Scientist: The target is an OB domain-containing protein from Methanocella paludicola: MSQVVRRSLQKFYSKKLNKPRVYVGRLGDISFYRKKDGYRVLVSDVSLETGEPIADHLWIRSEVLPQTMGLTIGDIIRFTGIVQNYRKEDGSMDFGVDVVQESFAKGVMAI

The starting design is an 87-residue minibinder: DEPFEVDGKKFKGSKDFERKSIEVAKKLATTEEAKAKIKNFEKAVKVLREILKEPKVFWRELRKVVRPLFGEEFLEEFAKALKEAAQ

The two are predicted to dock like this:
């Protein structure tokens, strides 16, 4: 399951396929990323808006707190984002999603 | 809770700064549009206090919350009133 999910994001990162996409997931922990003056938001049970599973957990980056859009931790949320890579603590690279233009909204899980 | 200083004004701590920020916003929110956004503001300020330790950063990020919710003119009055509330 996690390997399949990573292949989806890795595929989206390619030059030909890396475009904004709409995701849905459950809003989780938020932290501040001082070097970028932005927030890292953990989202769980992430899928594309169309229902394709993407990740059990995904860190997304946003310049705006989801709470300004009326969202609360635990809510199902919808956002538009672009896949980017980022460095993990152990120095290895992984994939995440950068949120586009404060696109957070309430969402509905497919099923 | 450590003493919390913003623009040379002192607050008893980050919880005091949060509380006074909310009180000032509620006092200034006189239109129905502004009143409707107070809940979003409260949620955002609480998150900011929980994740931001440095007063300068907290104040900067707080302004980034106020401006899109309430507008630039509100932000100017908010900043002025909040500084007065520290005294």
């Amino acid at each position: 399951m996690s390997q399949v999910v990573r292949r989806s994001l890795q595929k989206f990162y390619s030059k030909k396929l890396n475009k904004p996409r709409v995701y849905v997931g459950r809003l989780g922990d938020i932290s501040f990323y001082r070097k970028k003056d932005g927030y890292r938001v953990l989202v769980s049970d992430v899928s594309l808006e169309t229902g394709e599973p993407i990740a059990d957990h995904l860190w997304i980056r946003s310049e705006v707190l989801p709470q300004t859009m009326g969202l609360t931790i635990g809510d199902i949320i919808r956002f538009t984002g672009i896949v980017q890579n980022y460095r993990k603590e152990d120095g290895s690279m992984d994939f995440g999603v950068d949120v586009v233009q404060e696109s957070f909204a309430k969402g509905v899980m497919a099923i | 809770d450590e003493p919390f200083e913003v623009d040379g004004k002192k607050f008893k701590g980050s919880k005091d700064f949060e509380r006074k920020s909310i009180e000032v916003a509620k006092k200034l929110a006189t239109t129905e549009e502004a009143k409707a956004k107070i809940k979003n503001f409260e949620k955002a300020v609480k998150v900011l206090r929980e994740i931001l330790k440095e007063p300068k950063v907290f104040w900067r990020e707080l302004r980034k919350v106020v401006r899109p919710l309430f507008g630039e003119e509100f932000l100017e009055e908010f900043a002025k009133a909040l500084k007065e509330a520290a005294q």

What does the site look like?

Colleague: The target offers a hydrophobic patch around Phe32, Tyr39 and Leu65, bordered by Arg34, Asp37, Gln67 and Thr68. The binder covers it with helices 2 and 3 and the loop between them. All structures and binding effects here are computed predictions, not measurements.

Scientist: What does Leu52Phe/Arg60Trp/Lys64Asn do to the binder?

Colleague: It is predicted to impair binding. Originally, loop residue Leu52 rests against target Phe32, while on helix 3 Arg60 forms a salt bridge with target Asp37 and Lys64 grazes it. Removing positive charge near that acid may hurt, but the variant has no reliable placement to examine.

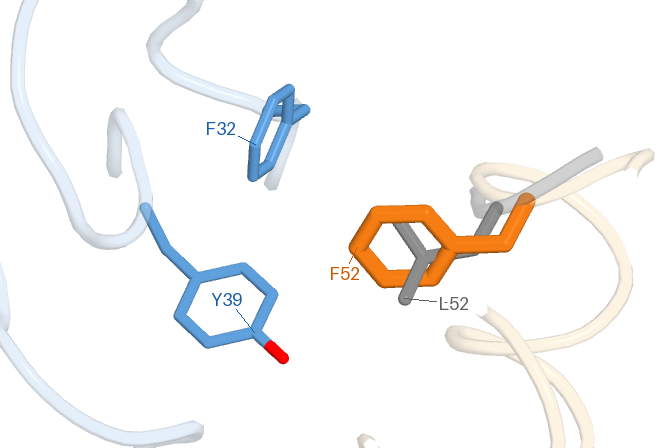
Leu52Phe beside target Phe32 and Tyr39, with the old side chain gray, the new one orange and target residues blue. Each close-up shows one of several predicted models, with close polar atoms joined by dashes; some don't hold up in repeat predictions, and the text doesn't count them.

Scientist: And Leu69Ser, on helix 3?

Colleague: That is predicted to be harmless. Leucine only brushes target Thr68, so little seems lost when serine makes no lasting contact. The starting design remains the current lead.

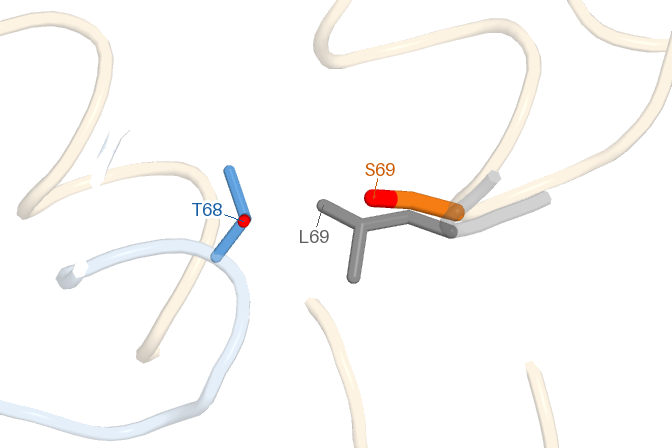
Leu69Ser near target Thr68.

Scientist: How does Lys43Leu/Glu54Tyr/Glu61Asp fare?

Colleague: It is a poorer predicted binder. In the current lead, Lys43 on helix 2 hydrogen-bonds to target Thr72, loop residue Glu54 pairs with target Arg34, and Glu61 on helix 3 hydrogen-bonds to target Tyr39. These polar links are all at risk, but the variant's position is too uncertain to say which matters.

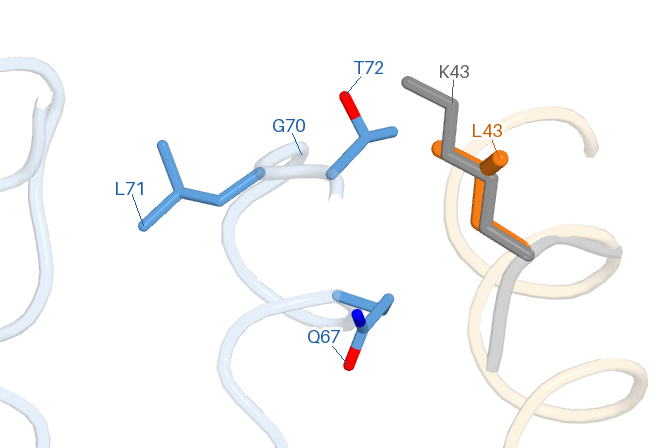
Lys43Leu with target Gln67, Gly70, Leu71 and Thr72.

Scientist: What about Asn40Tyr/Val57Gln/Glu61Ala?

Colleague: It is computed to be strongly unfavorable, with no dependable bound arrangement. It replaces Asn40 on helix 2, which hydrogen-bonds to the backbone of target Thr68, along with Val57 and Glu61 on helix 3, which cover target Phe32. Disturbing both ends of the interface may be too much.

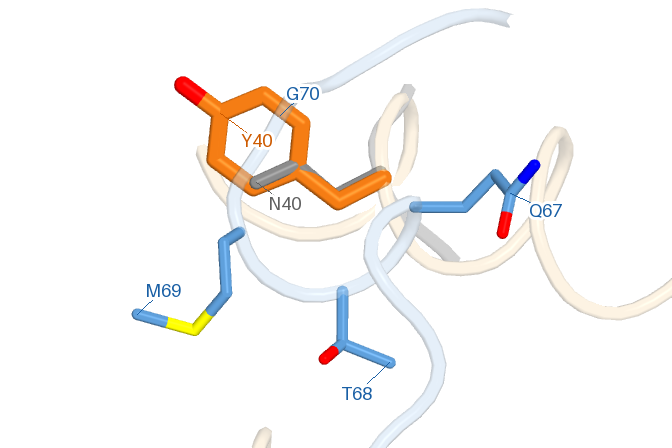
Asn40Tyr with target Gln67, Thr68, Met69 and Gly70.

Scientist: And Ala44Gln/Val47Arg/Glu61Leu?

Colleague: This variant is predicted to bind far more weakly and cannot be placed with confidence. On helix 2, Ala44 sits just beside target Leu65, Gln67 and Thr68, and Val47 leans on that glutamine. Longer side chains might crowd this surface, while leucine cannot keep Glu61's hydrogen bond to target Tyr39.

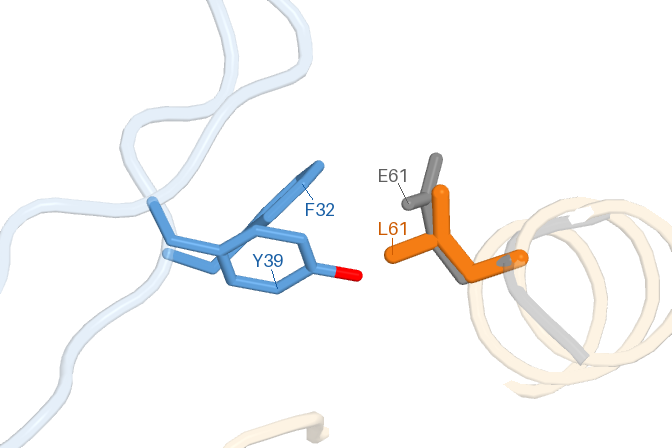
Glu61Leu near target Phe32 and Tyr39, with the variant laid onto the earlier design's pose.

Scientist: What happens with Thr30Lys/Val45Leu/Pro68Val?

Colleague: It is a much better predicted binder and becomes the current lead. On helix 3, Pro68 has no steady partner, whereas Val68 meets target Thr68 and Glu102. Binder Ala44 also settles against that threonine as Val65 leaves it. Binder positions 30, in a loop, and 45, on helix 2, stay out of contact. Replacing proline may regularize the helix and improve packing, but the substitutions come together, so none can take sole credit.

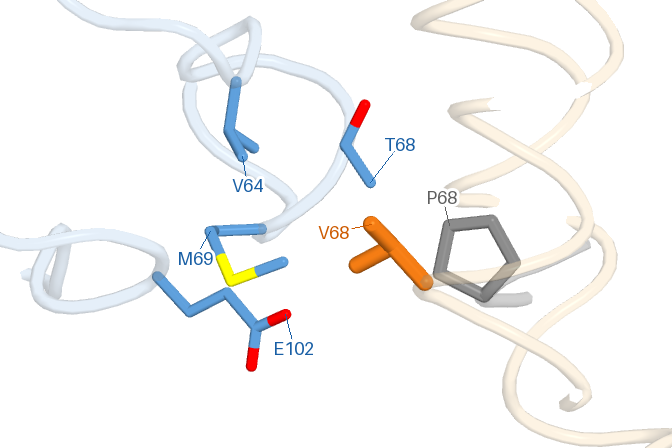
Pro68Val with target Val64, Thr68, Met69 and Glu102.

Scientist: On that background, what does Glu18Phe/Asn40Glu/Val68Arg do?

Colleague: It is predicted to impair binding greatly. Arg68 gains hydrogen bonds to target Thr68, but Glu40 loses asparagine's bond to that residue's backbone, and binder Lys43, Ala44 and Val47 each give up contact. Position 18, on helix 1, stays off the target. The loosening of helix 2 may outweigh what arginine adds.

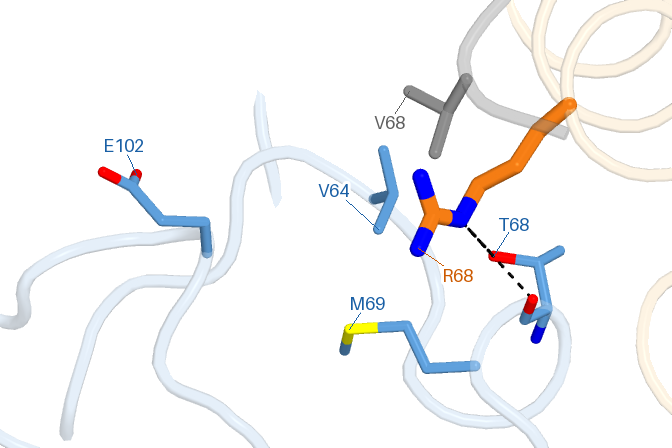
Val68Arg with target Val64, Thr68, Met69 and Glu102.

Scientist: And Leu52Pro?

Colleague: The substitution is predicted to be very harmful. Proline scarcely reaches target Phe32, which leucine covers. Binder Ile51 and Lys53 move onto that ring, while Val47 and Leu48 leave target Leu65. Proline's constrained backbone may reshape the loop and displace helix 2.

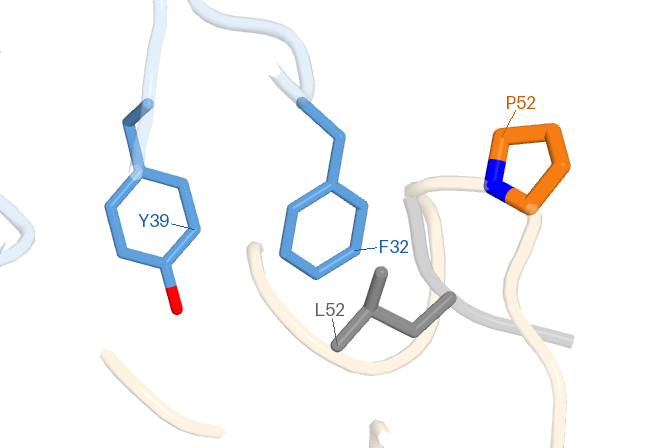
Leu52Pro beside target Phe32 and Tyr39.

Scientist: What about Asn40Lys?

Colleague: It is computed to be unfavorable. Lysine lies against target Met69 and Gly70 but forfeits the hydrogen bond to the Thr68 backbone. Asparagine's short amide seems better matched to that backbone than a long, flexible chain.

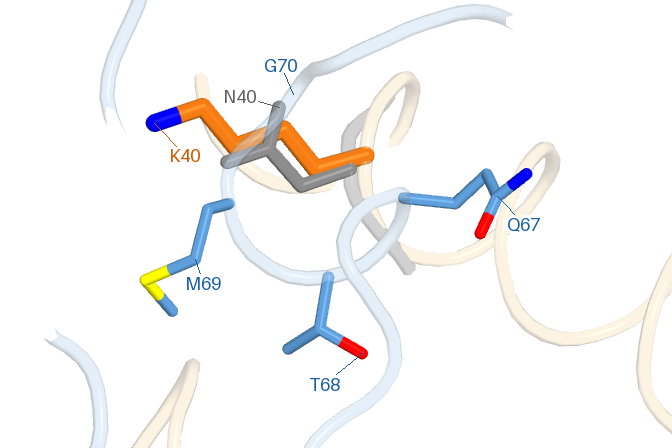
Asn40Lys with target Gln67, Thr68, Met69 and Gly70.

Scientist: How does Glu61Ala do alone?

Colleague: Predicted binding is essentially unchanged, so the current lead stays. Alanine gives up the contact with target Phe32 and the hydrogen bond to Tyr39, while binder Lys64 gains a bond to the backbone of target Asp37. Either that compensates, or glutamate contributes little overall.

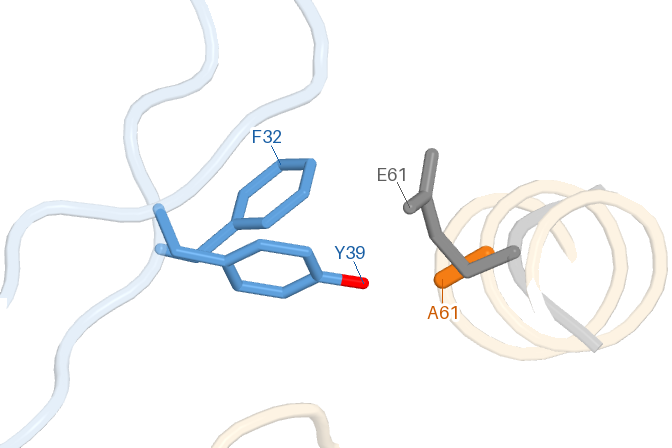
Glu61Ala beside target Phe32 and Tyr39.

Scientist: And Val47Tyr/Ile51Phe/Glu61Leu?

Colleague: That is a far poorer predicted binder. Tyr47 keeps valine's partners and adds a hydrogen bond to the backbone of target Ile30. However, Phe51 on helix 2 loses isoleucine's contact with target Tyr39, and binder Leu48 and Leu61 also fail to hold that ring. The bulky aromatics may prevent a close fit around it.

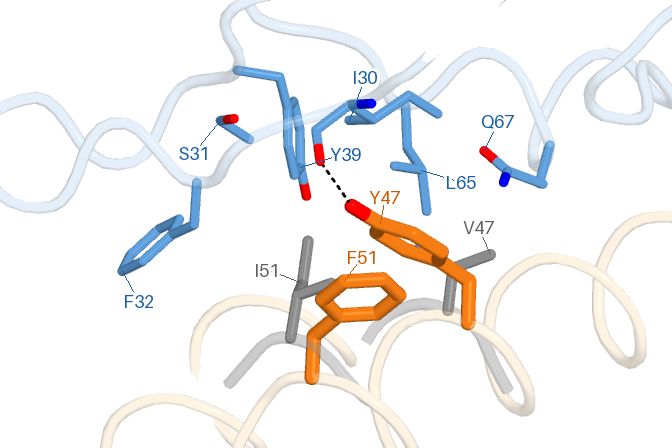
Val47Tyr/Ile51Phe with target Ile30, Ser31, Phe32, Tyr39, Leu65 and Gln67.

Scientist: What does Ala44Leu/Val57Lys/Glu61Leu give?

Colleague: It is predicted to bind much more weakly, and no trustworthy complex emerges. In the current lead, Ala44 fits against target Gln67 and Thr68, and Val57 and Glu61 against target Phe32. Bulk at 44 or charge at 57 could spoil those fits, though neither is isolated here.

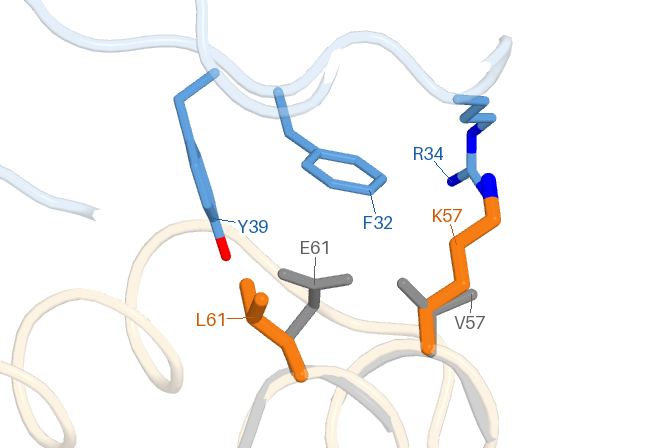
Val57Lys/Glu61Leu near target Phe32, Arg34 and Tyr39, with the variant laid onto the earlier design's pose.

Scientist: And Glu54Trp?

Colleague: It is computed to be neutral and is not kept. The loop's salt bridge to target Arg34 disappears, and tryptophan finds no stable partner. That bridge appears dispensable, as solvent-exposed ones often are.

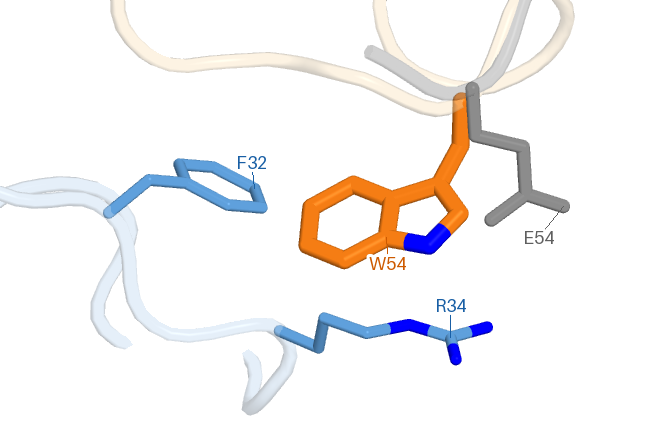
Glu54Trp near target Phe32 and Arg34.

Scientist: What about Glu61His?

Colleague: This variant is predicted to bind far more tightly and becomes the current lead. Histidine keeps glutamate's contacts with target Phe32 and Tyr39, including the hydrogen bond, and also touches and hydrogen-bonds to target Asp37. Binder Ile51 reaches target Ile30, and binder Lys64 bonds to the Asp37 backbone, although that bond also forms with Ala61 without net benefit. Plausibly, histidine's ring suits the aromatic neighbors while donating a hydrogen bond to an acid that glutamate would repel and alanine cannot engage.

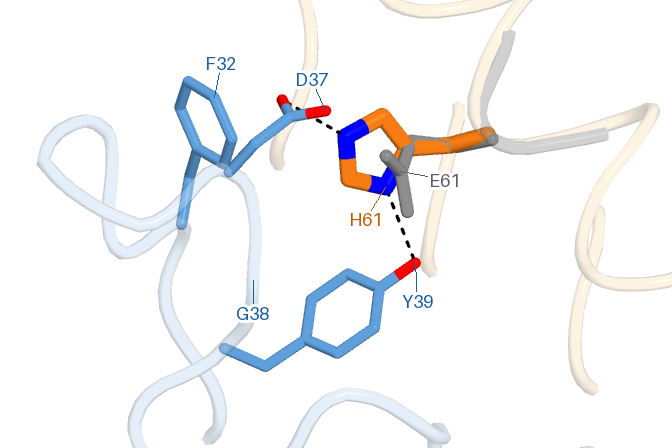
Glu61His with target Phe32, Asp37, Gly38 and Tyr39.

Scientist: With histidine in place, what does Leu52Ile do?

Colleague: It is predicted to be harmless, with no gain, so leucine stays. Both isomers rest on target Phe32, suggesting that either aliphatic shape serves.

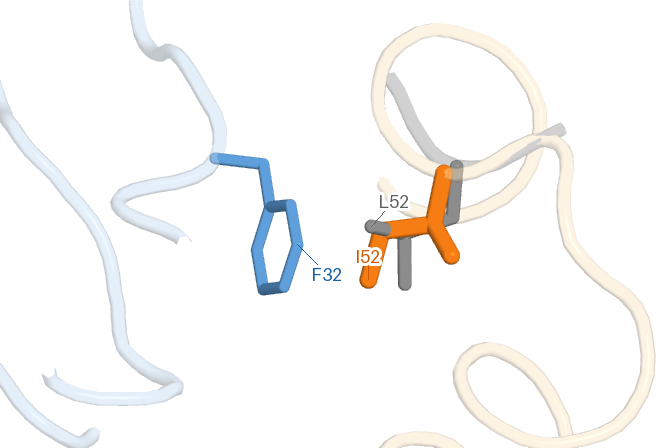
Leu52Ile beside target Phe32.

Scientist: And Ala44Gln/Val57Tyr/Lys64Asn?

Colleague: That combination is computed to be highly unfavorable. It enlarges Ala44, next to target Gln67 and Thr68, and Val57, next to target Phe32, and removes the lysine that reaches target Asp37. Crowding is plausible, but the variant's placement is too doubtful to reveal new contacts.

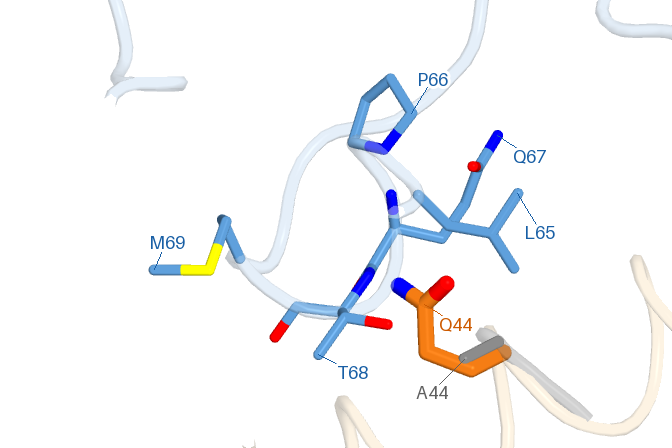
Ala44Gln near target Leu65 through Met69, with the variant laid onto the earlier design's pose.

Scientist: How about Leu69Thr?

Colleague: Predicted binding stays about level, and the current lead stands. Threonine only skims target Thr68, where leucine now sits snugly. Binder Ala44 loses its hold on target Gln67 and Thr68 while binder Val65 picks up the latter, perhaps an even trade.

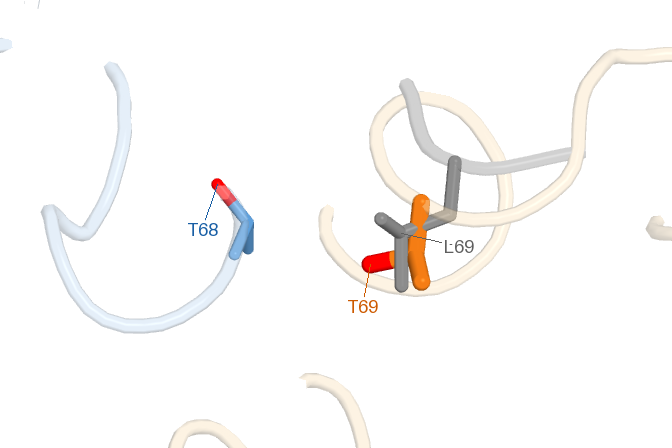
Leu69Thr near target Thr68.

Scientist: And Leu48Val/Glu54Leu/Lys64Gln?

Colleague: It is predicted to impair binding severely. On helix 2, the shorter Val48 hardly reaches target Tyr39 and Leu65, which leucine spans. Gln64 loses the bond to the target Asp37 backbone, and binder His61 and Lys43 lose theirs to target Asp37 and Thr72. New contacts from binder Arg60 and Val68 apparently cannot compensate. Position 54 only grazes target Arg34 either way, making the other substitutions likelier causes.

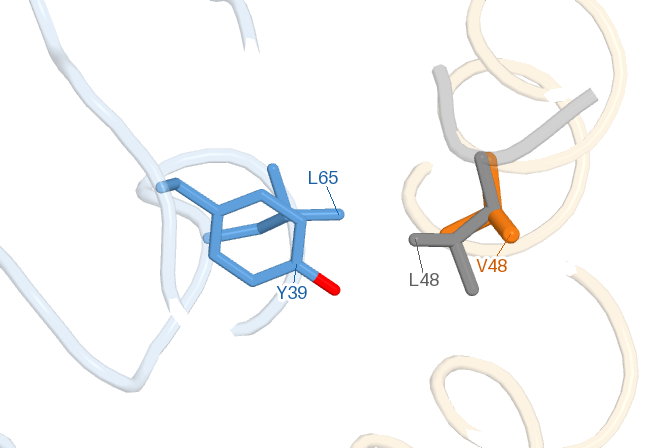
Leu48Val beside target Tyr39 and Leu65.

Scientist: Which design is best overall?

Colleague: The one carrying Thr30Lys/Val45Leu/Glu61His/Pro68Val, a far better predicted binder than the start, with a confidently modelled interface: DEPFEVDGKKFKGSKDFERKSIEVAKKLAKTEEAKAKIKNFEKALKVLREILKEPKVFWRHLRKVVRVLFGEEFLEEFAKALKEAAQ

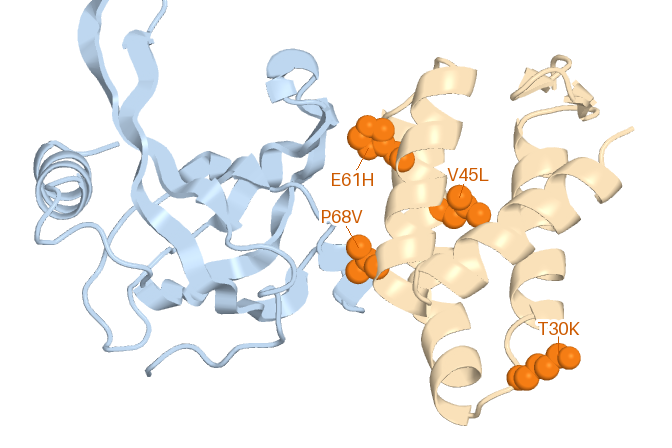
The final complex, with the target pale blue, the binder pale orange and side chains that differ from the start as orange spheres.

Scientist: So what does this target want from a binder?

Colleague: The predictions favor an aliphatic core of binder Val47, Leu48, Ile51, Val57 and leucine or isoleucine at 52, covering target Ile30, Phe32, Tyr39 and Leu65. Histidine at 61, linking target Asp37 and Tyr39, is the clearest single gain, with binder Arg60 and Lys64 also engaging that acid. Around target Gln67 and Thr68, they favor binder Asn40 for its backbone hydrogen bond and, on evidence from combined substitutions only, Lys43, a small Ala44 and Val68.

Binder positions 54 and 69 tolerate the single substitutions tried. The predictions argue against proline at 52 and lysine at 40 and, less individually, against combinations that enlarge 44, 47 or 51, shorten 48, or put a polar or bulky side chain at 57.